The binder covers a surface of the putative HTH-type transcriptional regulator YdeP that runs from a patch of helices, across neighbouring strands, to a proline-containing loop. Aromatic and aliphatic side chains lie there among several arginines and lysines.

Target sequence: MHKGDYQCQEPSCPTEVTVDVIGGKWKALILTFLLPGPRRFGEISRFLPHASKRMLTLQLRELEEDGVIHREIYKEVPPKVEYSLTPFGETLKPILLLMADWGEKYVGKKLKQLKQVESRTF

The starting design is a helical minibinder of 89 residues: MLTEEERLRRALDALMRVFDTFVAIDLIDDEELRRLNLEAAREQFEELKRLAREAGITAIDVLDRLKDAGVFYPEDREELEARFRALER

Predicted starting complex, target first:
Amino acid sequence: MHKGDYQCQEPSCPTEVTVDVIGGKWKALILTFLLPGPRRFGEISRFLPHASKRMLTLQLRELEEDGVIHREIYKEVPPKVEYSLTPFGETLKPILLLMADWGEKYVGKKLKQLKQVESRTF
Amino acid sequence: MLTEEERLRRALDALMRVFDTFVAIDLIDDEELRRLNLEAAREQFEELKRLAREAGITAIDVLDRLKDAGVFYPEDREELEARFRALER
């Protein structure tokens, strides 16, 4: 069976499933920020300043429901809430690193294109 | 002795502690534990006000500085201000 033969058949394509779990504007960024270890909500919020508290809460809830992050509530005074990757969420690490690597290469390609245009203008 | 920059940093950190406490309170379902942590938030808010005064600004000025730095969306800033007012009684 060729890889192309397997791709994107009903009921769903495995790639589409992955995109459904980690896709959108902030989920992959949240997961990347959690790779080094647990983070408080305020730390995540500062990392993603263009995501409102309401939107960030929704994103974190969906990731928790999908089993990729864990929310721990330390019911002390004052309280502490930390988010971390689950063992299953940790398996996303190589995917997230490859996404970052590809993005970095793309930016480099675009910068070389801009330099070439500037050189031709003068 | 603390520099002007260090006094400001302390006030910013104090606001972030109040913010984190409110986030955690919203996730607690035990009413007695919520009430105890609301009292802790009040104490943290009083400390924020003290540190802001030492930096020559108000707690609202600290909040606006964080909003201007991109830490809070405008609606989040308004929600936090409302919570600060509720703590004042």
């Amino acid at each position: 069976m060729h890889k192309g033969d397997y791709q994107c058949q009903e009921p769903s394509c495995p790639t589409e499933v992955t995109v459904d779990v980690i896709g959108g504007k902030w989920k992959a960024l949240i997961l990347t920020f959690l790779l080094p270890g647990p983070r408080r909500f305020g730390e995540i919020s500062r990392f993603l300043p263009h995501a409102s508290k309401r939107m960030l809460t929704l994103q974190l809830r969906e990731l928790e429901e999908d089993g990729v992050i864990h929310r721990e509530i330390y019911k002390e005074v004052p309280p502490k809430v930390e988010y971390s990757l689950t063992p299953f969420g940790e398996t996303l690490k190589p995917i997230l690193l490859l996404m970052a690597d590809w993005g970095e290469k793309y930016v480099g390609k675009k910068l070389k294109q801009l330099k070439q245009v500037e050189s031709r203008t003068f | 002795m603390l520099t002007e920059e260090e006094r400001l940093r302390r006030a910013l950190d104090a606001l972030m502690r109040v913010f984190d406490t409110f986030v955690a309170i919203d996730l607690i379902d035990d009413e007695e534990l919520r009430r105890l942590n609301l009292e802790a938030a009040r104490e943290q808010f009083e400390e924020l006000k003290r540190l802001a005064r030492e930096a020559g600004i108000t707690a609202i000025d600290v909040l606006d500085r964080l909003k201007d730095a991109g830490v809070f969306y405008p609606e989040d800033r308004e929600e936090l201000e409302a919570r600060f007012r509720a703590l004042e009684r």

All structures and outcomes described here are computed predictions, and none has been checked at the bench. Each round applies substitutions to the working design, meaning the best variant so far, and is compared with it.

In round 1, V23Y is predicted to bind better. On binder helix 1, valine touches only target F41, whereas tyrosine also reaches target V81 and hydrogen-bonds to target Y83. A ring tipped with a hydroxyl appears well suited to this partly polar patch. Although binder N37 loses a hydrogen bond to the target loop, Y23 enters the working design.

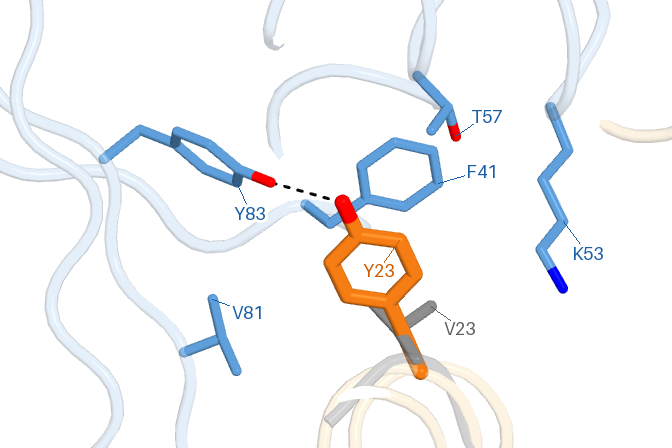
V23Y, with the old side chain in gray, the new one in orange, and target F41, K53, T57, V81 and Y83 in blue. Each close-up shows one of several predicted models, with close polar atoms joined by dashes; only those that persist from model to model count as bonds in the text.

Round 2 introduces I25Q, and the modelled interface deteriorates sharply. Binder I25, also on helix 1, rests against target P79; with glutamine, the binder cannot be placed reliably. A polar amide may be a poor partner for the proline ring, or may disturb the binder's own packing.

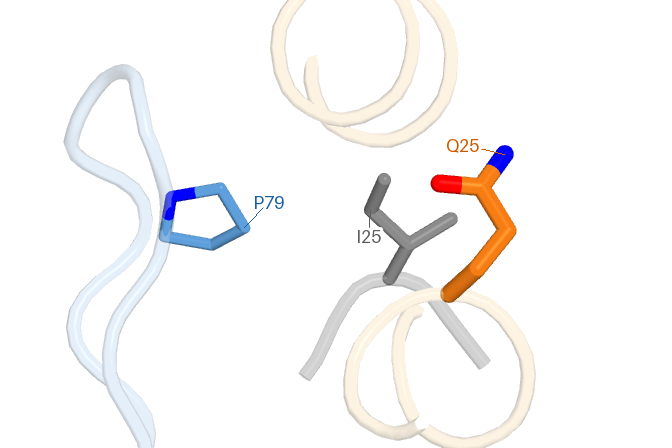
I25Q near target P79, with the variant laid onto the earlier design's pose.

Y23I, in round 3, is predicted to diminish binding greatly. No dependable binding mode emerges. Isoleucine is hydrophobic but short, and it probably cannot span target F41 and V81 as tyrosine does. It also has no hydroxyl to offer target Y83.

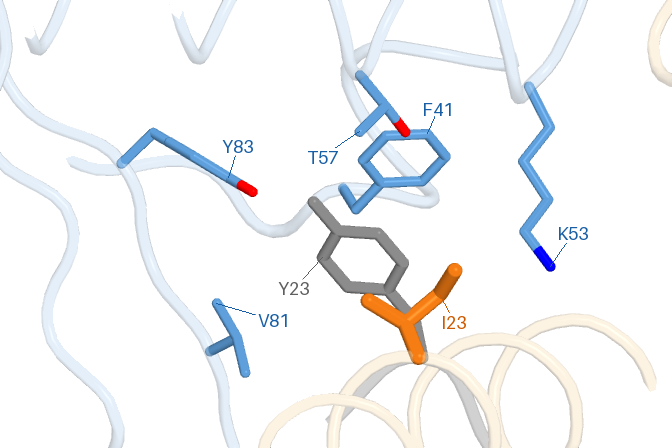
Y23I beside target F41, V81 and Y83.

With M16E in round 4, the design is predicted to bind far worse. The helix 1 methionine lies against target G42 and R46, and the variant has no well-defined position. Glutamate could in principle pair with the arginine, so the result suggests that nonpolar coverage matters more here than complementary charge.

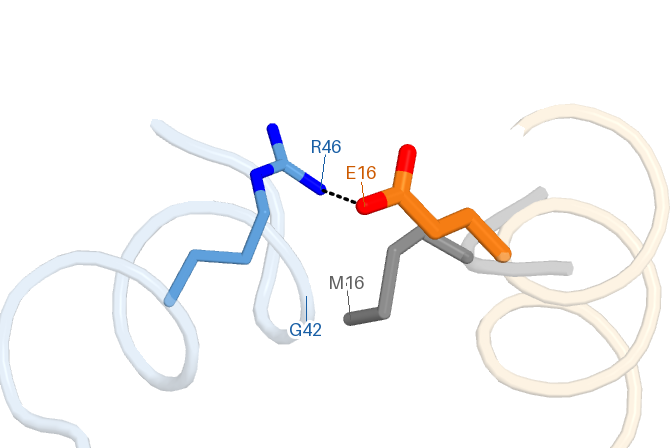
M16E beside target G42 and R46.

Round 5 combines I25A+N37M+E79S, and predicted binding falls steeply. Binder I25 and N37 originally touch target P79, while binder E79 on helix 4 forms a salt bridge with target K53. The variant's placement is uncertain, and the effects of lost packing, added bulk and lost charge cannot be separated.

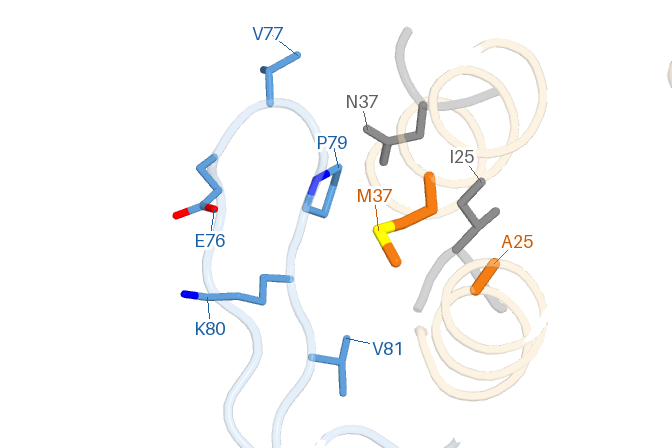
N37M and I25A near target E76, V77, P79, K80 and V81.

In round 6, D20Q+A24W+N37W makes the modelled interface much worse. Binder D20 normally hydrogen-bonds to the backbone of target G42, and binder A24 and N37 sit against target P79. Two tryptophans could crowd that loop, but without a trustworthy model of the complex no single substitution can be blamed.

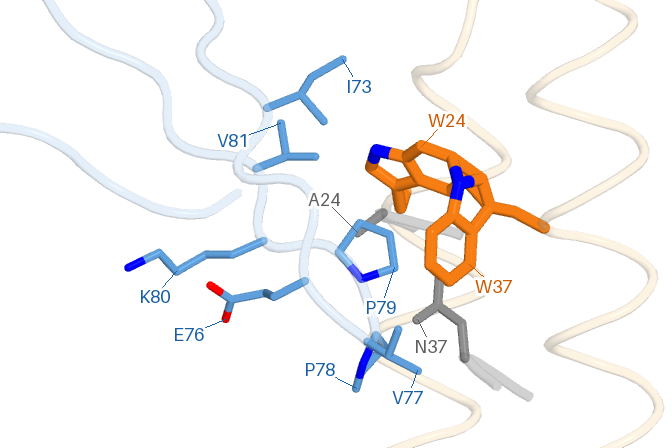
A24W and N37W near target I73 and the stretch from E76 to V81.

N37S, in round 7, is predicted to boost binding greatly. Serine on binder helix 2 touches target P79 just as asparagine does, and elsewhere the backbone of binder V71 gains a hydrogen bond to target S45. The smaller side chain may let the binder settle more comfortably against the loop. The working design now carries V23Y+N37S.

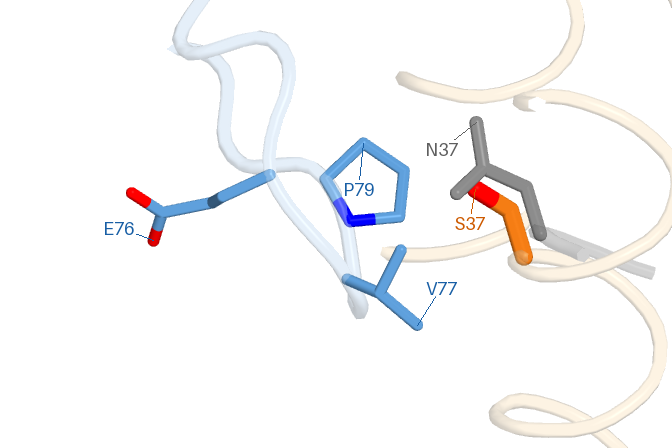
N37S beside target E76, V77 and P79.

Round 8 tests A24G+L36F+E79Q, which is predicted to bind worse. Binder A24 packs against target P79 and K80, whereas glycine only grazes target P79 and V81. Binder residue 36 still meets target V77, and binder residue 79 remains at the fringe of target K53. The lost methyl group is one possible cause, but it is not tested alone.

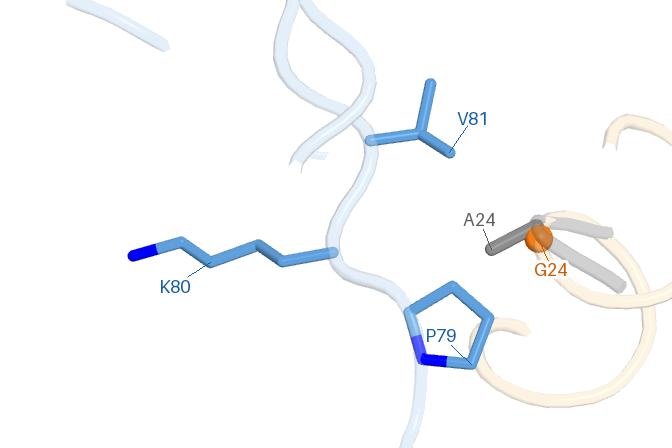
A24G beside target P79, K80 and V81.

With S37K in round 9, the modelled interface deteriorates severely. Serine fits against target P79, but the lysine variant finds no convincing orientation. A long side chain probably lacks room here, and positive charge may be unwelcome near so basic a surface.

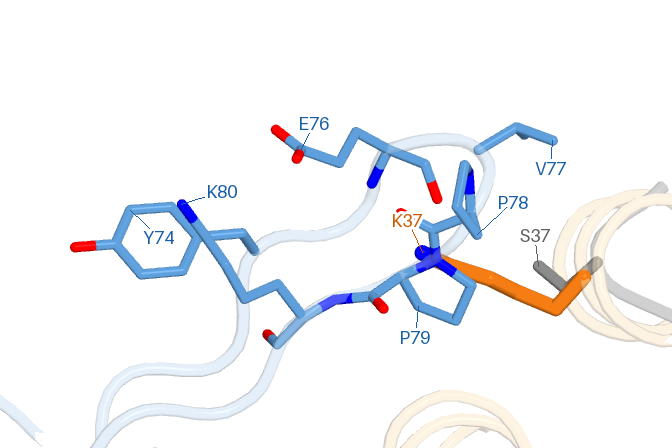
S37K near target V77, P78, P79 and K80, with the variant superimposed on the earlier design's pose.

In round 10, Y23V+L36A+L80V is predicted to bind far worse. Binder V23 retains target F41 and V81 but gives up the contact with target K53 and the hydrogen bond to target Y83. Binder A36 still touches target V77, and binder V80 only brushes target K53. A cost from removing the tyrosine agrees with rounds 1 and 3, though the other substitutions may contribute.

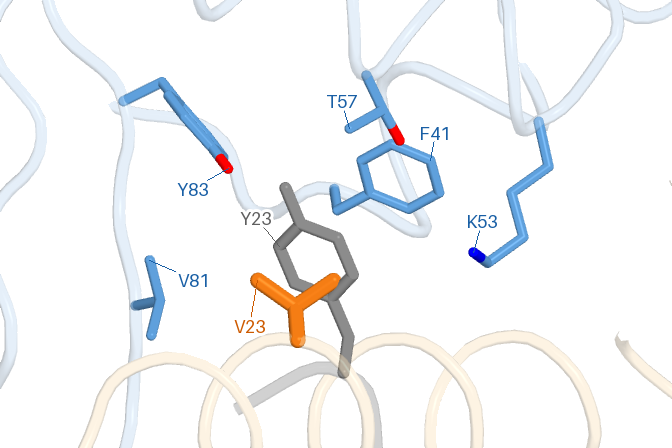
Y23V among target F41, K53, V81 and Y83.

Round 11 brings F19Y+L33K+D76E, which is predicted to diminish binding substantially. In the working design, binder F19 lies against target F41, G42 and K53, binder L33 touches target K75, and binder D76 hydrogen-bonds to the backbone of target K53. The variant cannot be docked with any certainty. Repulsion between the new lysine and target K75 is conceivable, but the cause is unresolved.

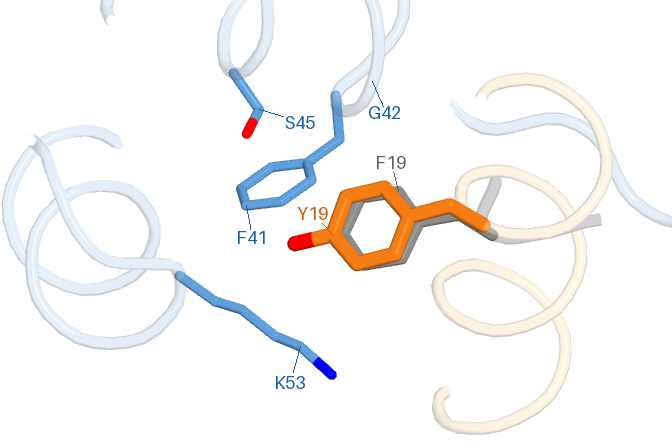
F19Y beside target F41, G42, S45 and K53.

R42K, in round 12, leaves predicted binding essentially unchanged. Neither side chain makes a lasting target contact from this position on binder helix 2, and the charge is conserved. The working design keeps its arginine.

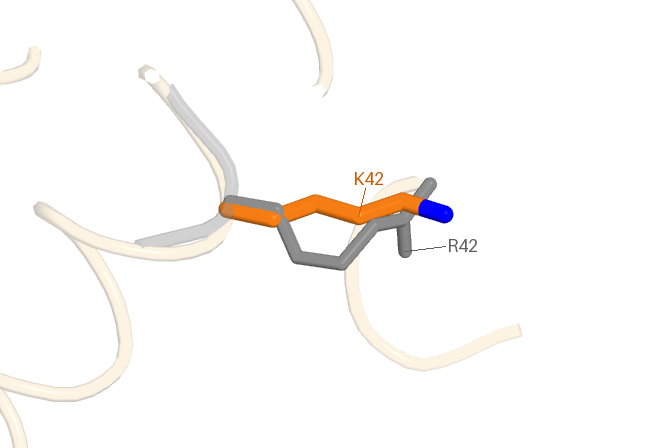
R42K on the binder, with no target residue close enough to be drawn.

In round 13, L36F alone is predicted to bind worse. Both side chains lean on target V77, so the contacts do not explain the difference, although a rigid ring may fit less well than leucine. This substitution could account for some or all of the decline in round 8.

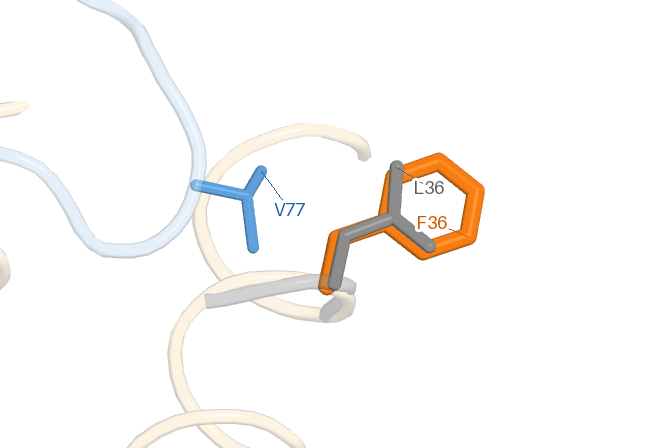
L36F beside target V77.

Round 14 applies D20I+Y23M+A24V, and the modelled interface deteriorates greatly. No reliable arrangement of the partners is found. Isoleucine and methionine cannot reproduce the side-chain hydrogen bonds to the target G42 backbone and target Y83, and valine adds bulk beside target P79 and K80. Any of these changes could be responsible.

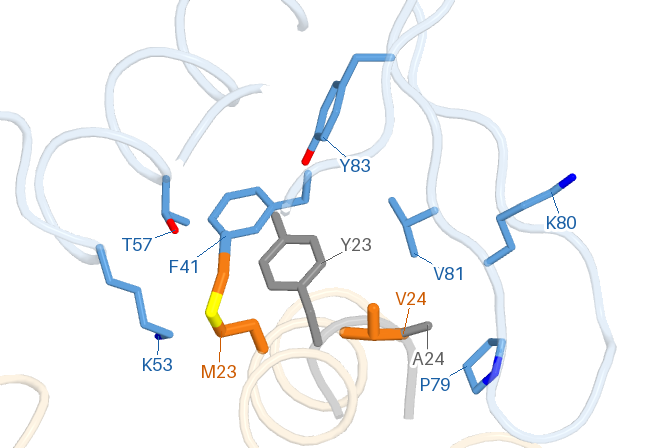
Y23M and A24V near target F41, P79, K80, V81 and Y83.

G70L, in round 15, is predicted to diminish binding. This binder loop glycine makes a backbone-to-backbone hydrogen bond with target H50. Leucine loses that bond and only skims target R46 and P49, while binder V71 loses its contacts with target S45 and R46. Glycine probably permits a loop shape that leucine disfavors.

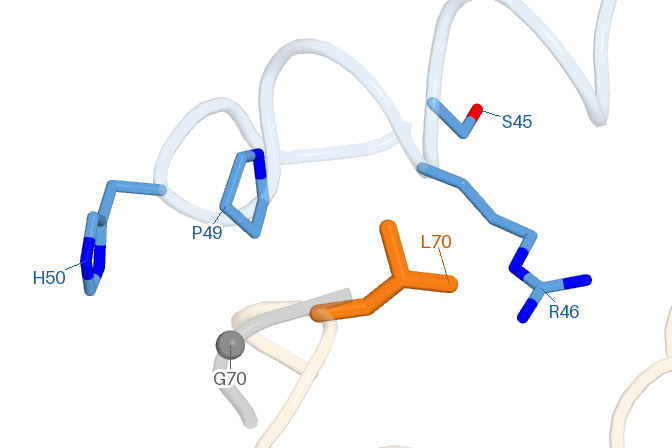
G70L near target S45, R46, P49 and H50.

With D76M in round 16, the design is predicted to bind worse. The aspartate on binder helix 4 accepts a hydrogen bond from the backbone of target K53, whereas methionine makes only glancing contact with target S45. Binder G70 and V71 also lose their hydrogen bonds to the target, suggesting that the aspartate helps hold the adjacent loop in place.

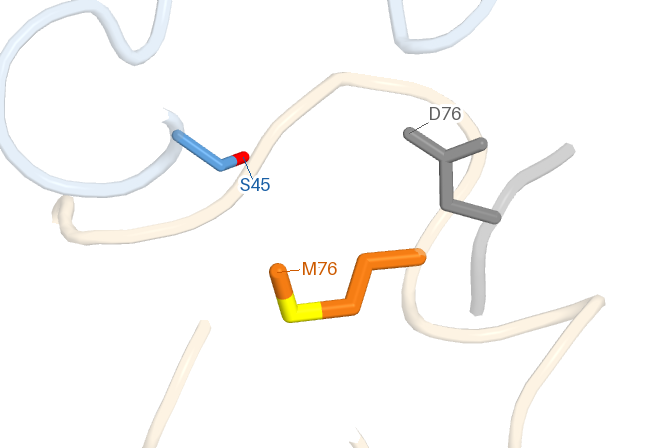
D76M near target S45, with the old binder laid onto the new pose.

Round 17 combines R17E+F19Y+S37G, and the modelled interface improves. Binder R17 has no stable target partner, but glutamate forms a salt bridge with target R40. Binder D20 also gains a salt bridge to that arginine and a hydrogen bond to the backbone of target F41. Binder Y19 keeps target F41 and G42 but loses target K53, and binder G37 scarcely reaches target P79. Charge pairing is a plausible explanation, although no substitution is isolated. All three are carried forward, showing that F19Y, also present in round 11, is tolerated in this setting.

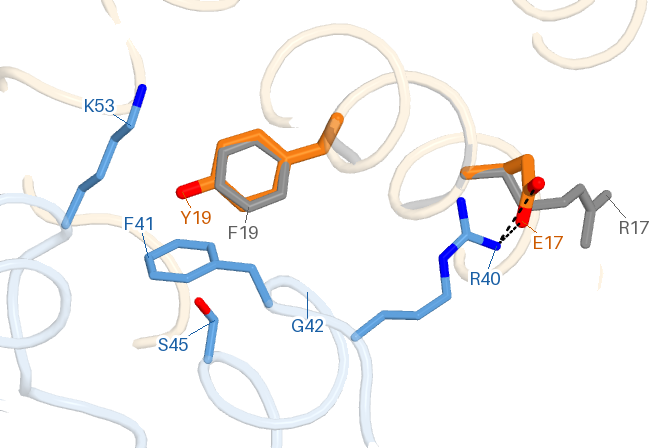
F19Y and R17E beside target R40, F41, G42, S45 and K53.

In round 18, Y73S is predicted to bind about equally well. The binder loop tyrosine hydrogen-bonds to the backbone of target H50 and lies along target H50, A51 and S52, while serine just reaches target S52. The contacts do not explain why this loss costs so little. The working design retains Y73.

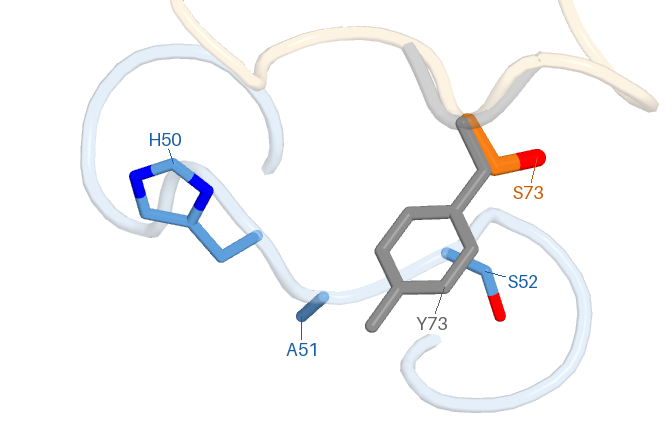
Y73S beside target H50, A51 and S52.

The best design overall is that of round 17, which differs from the start by R17E+F19Y+V23Y+N37G. It is predicted to bind far better than the starting design, and its interface is modelled with confidence.

Final sequence: MLTEEERLRRALDALMEVYDTFYAIDLIDDEELRRLGLEAAREQFEELKRLAREAGITAIDVLDRLKDAGVFYPEDREELEARFRALER

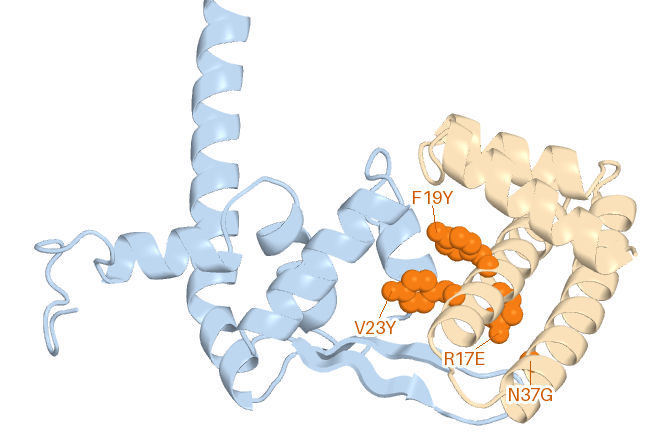
The whole final complex, with the target in pale blue, the binder in pale orange and the side chains that differ from the start as orange spheres.

Against this target, the predictions favor a binder whose helix 1 combines nonpolar packing with well-placed polar groups. Binder position 23 does best with tyrosine, which covers target F41 and V81 and hydrogen-bonds to target Y83. Binder M16 and I25 are strongly preferred to the polar replacements tried. Acidic residues at binder positions 17 and 20 pair with target R40, though the evidence for them comes from combined substitutions.

Beside the target's proline-containing loop, the models favor a small residue at binder position 37, leucine over phenylalanine at 36 and, more tentatively, alanine at 24. Binder G70 and D76 are worth keeping, apparently for their hydrogen bonds to the target backbone, whereas binder positions 42 and 73 tolerate the changes tried. The changes to avoid are short aliphatic side chains at binder position 23, glutamate at 16, glutamine at 25, long or bulky residues at 37, and hydrophobic replacements at 70 and 76.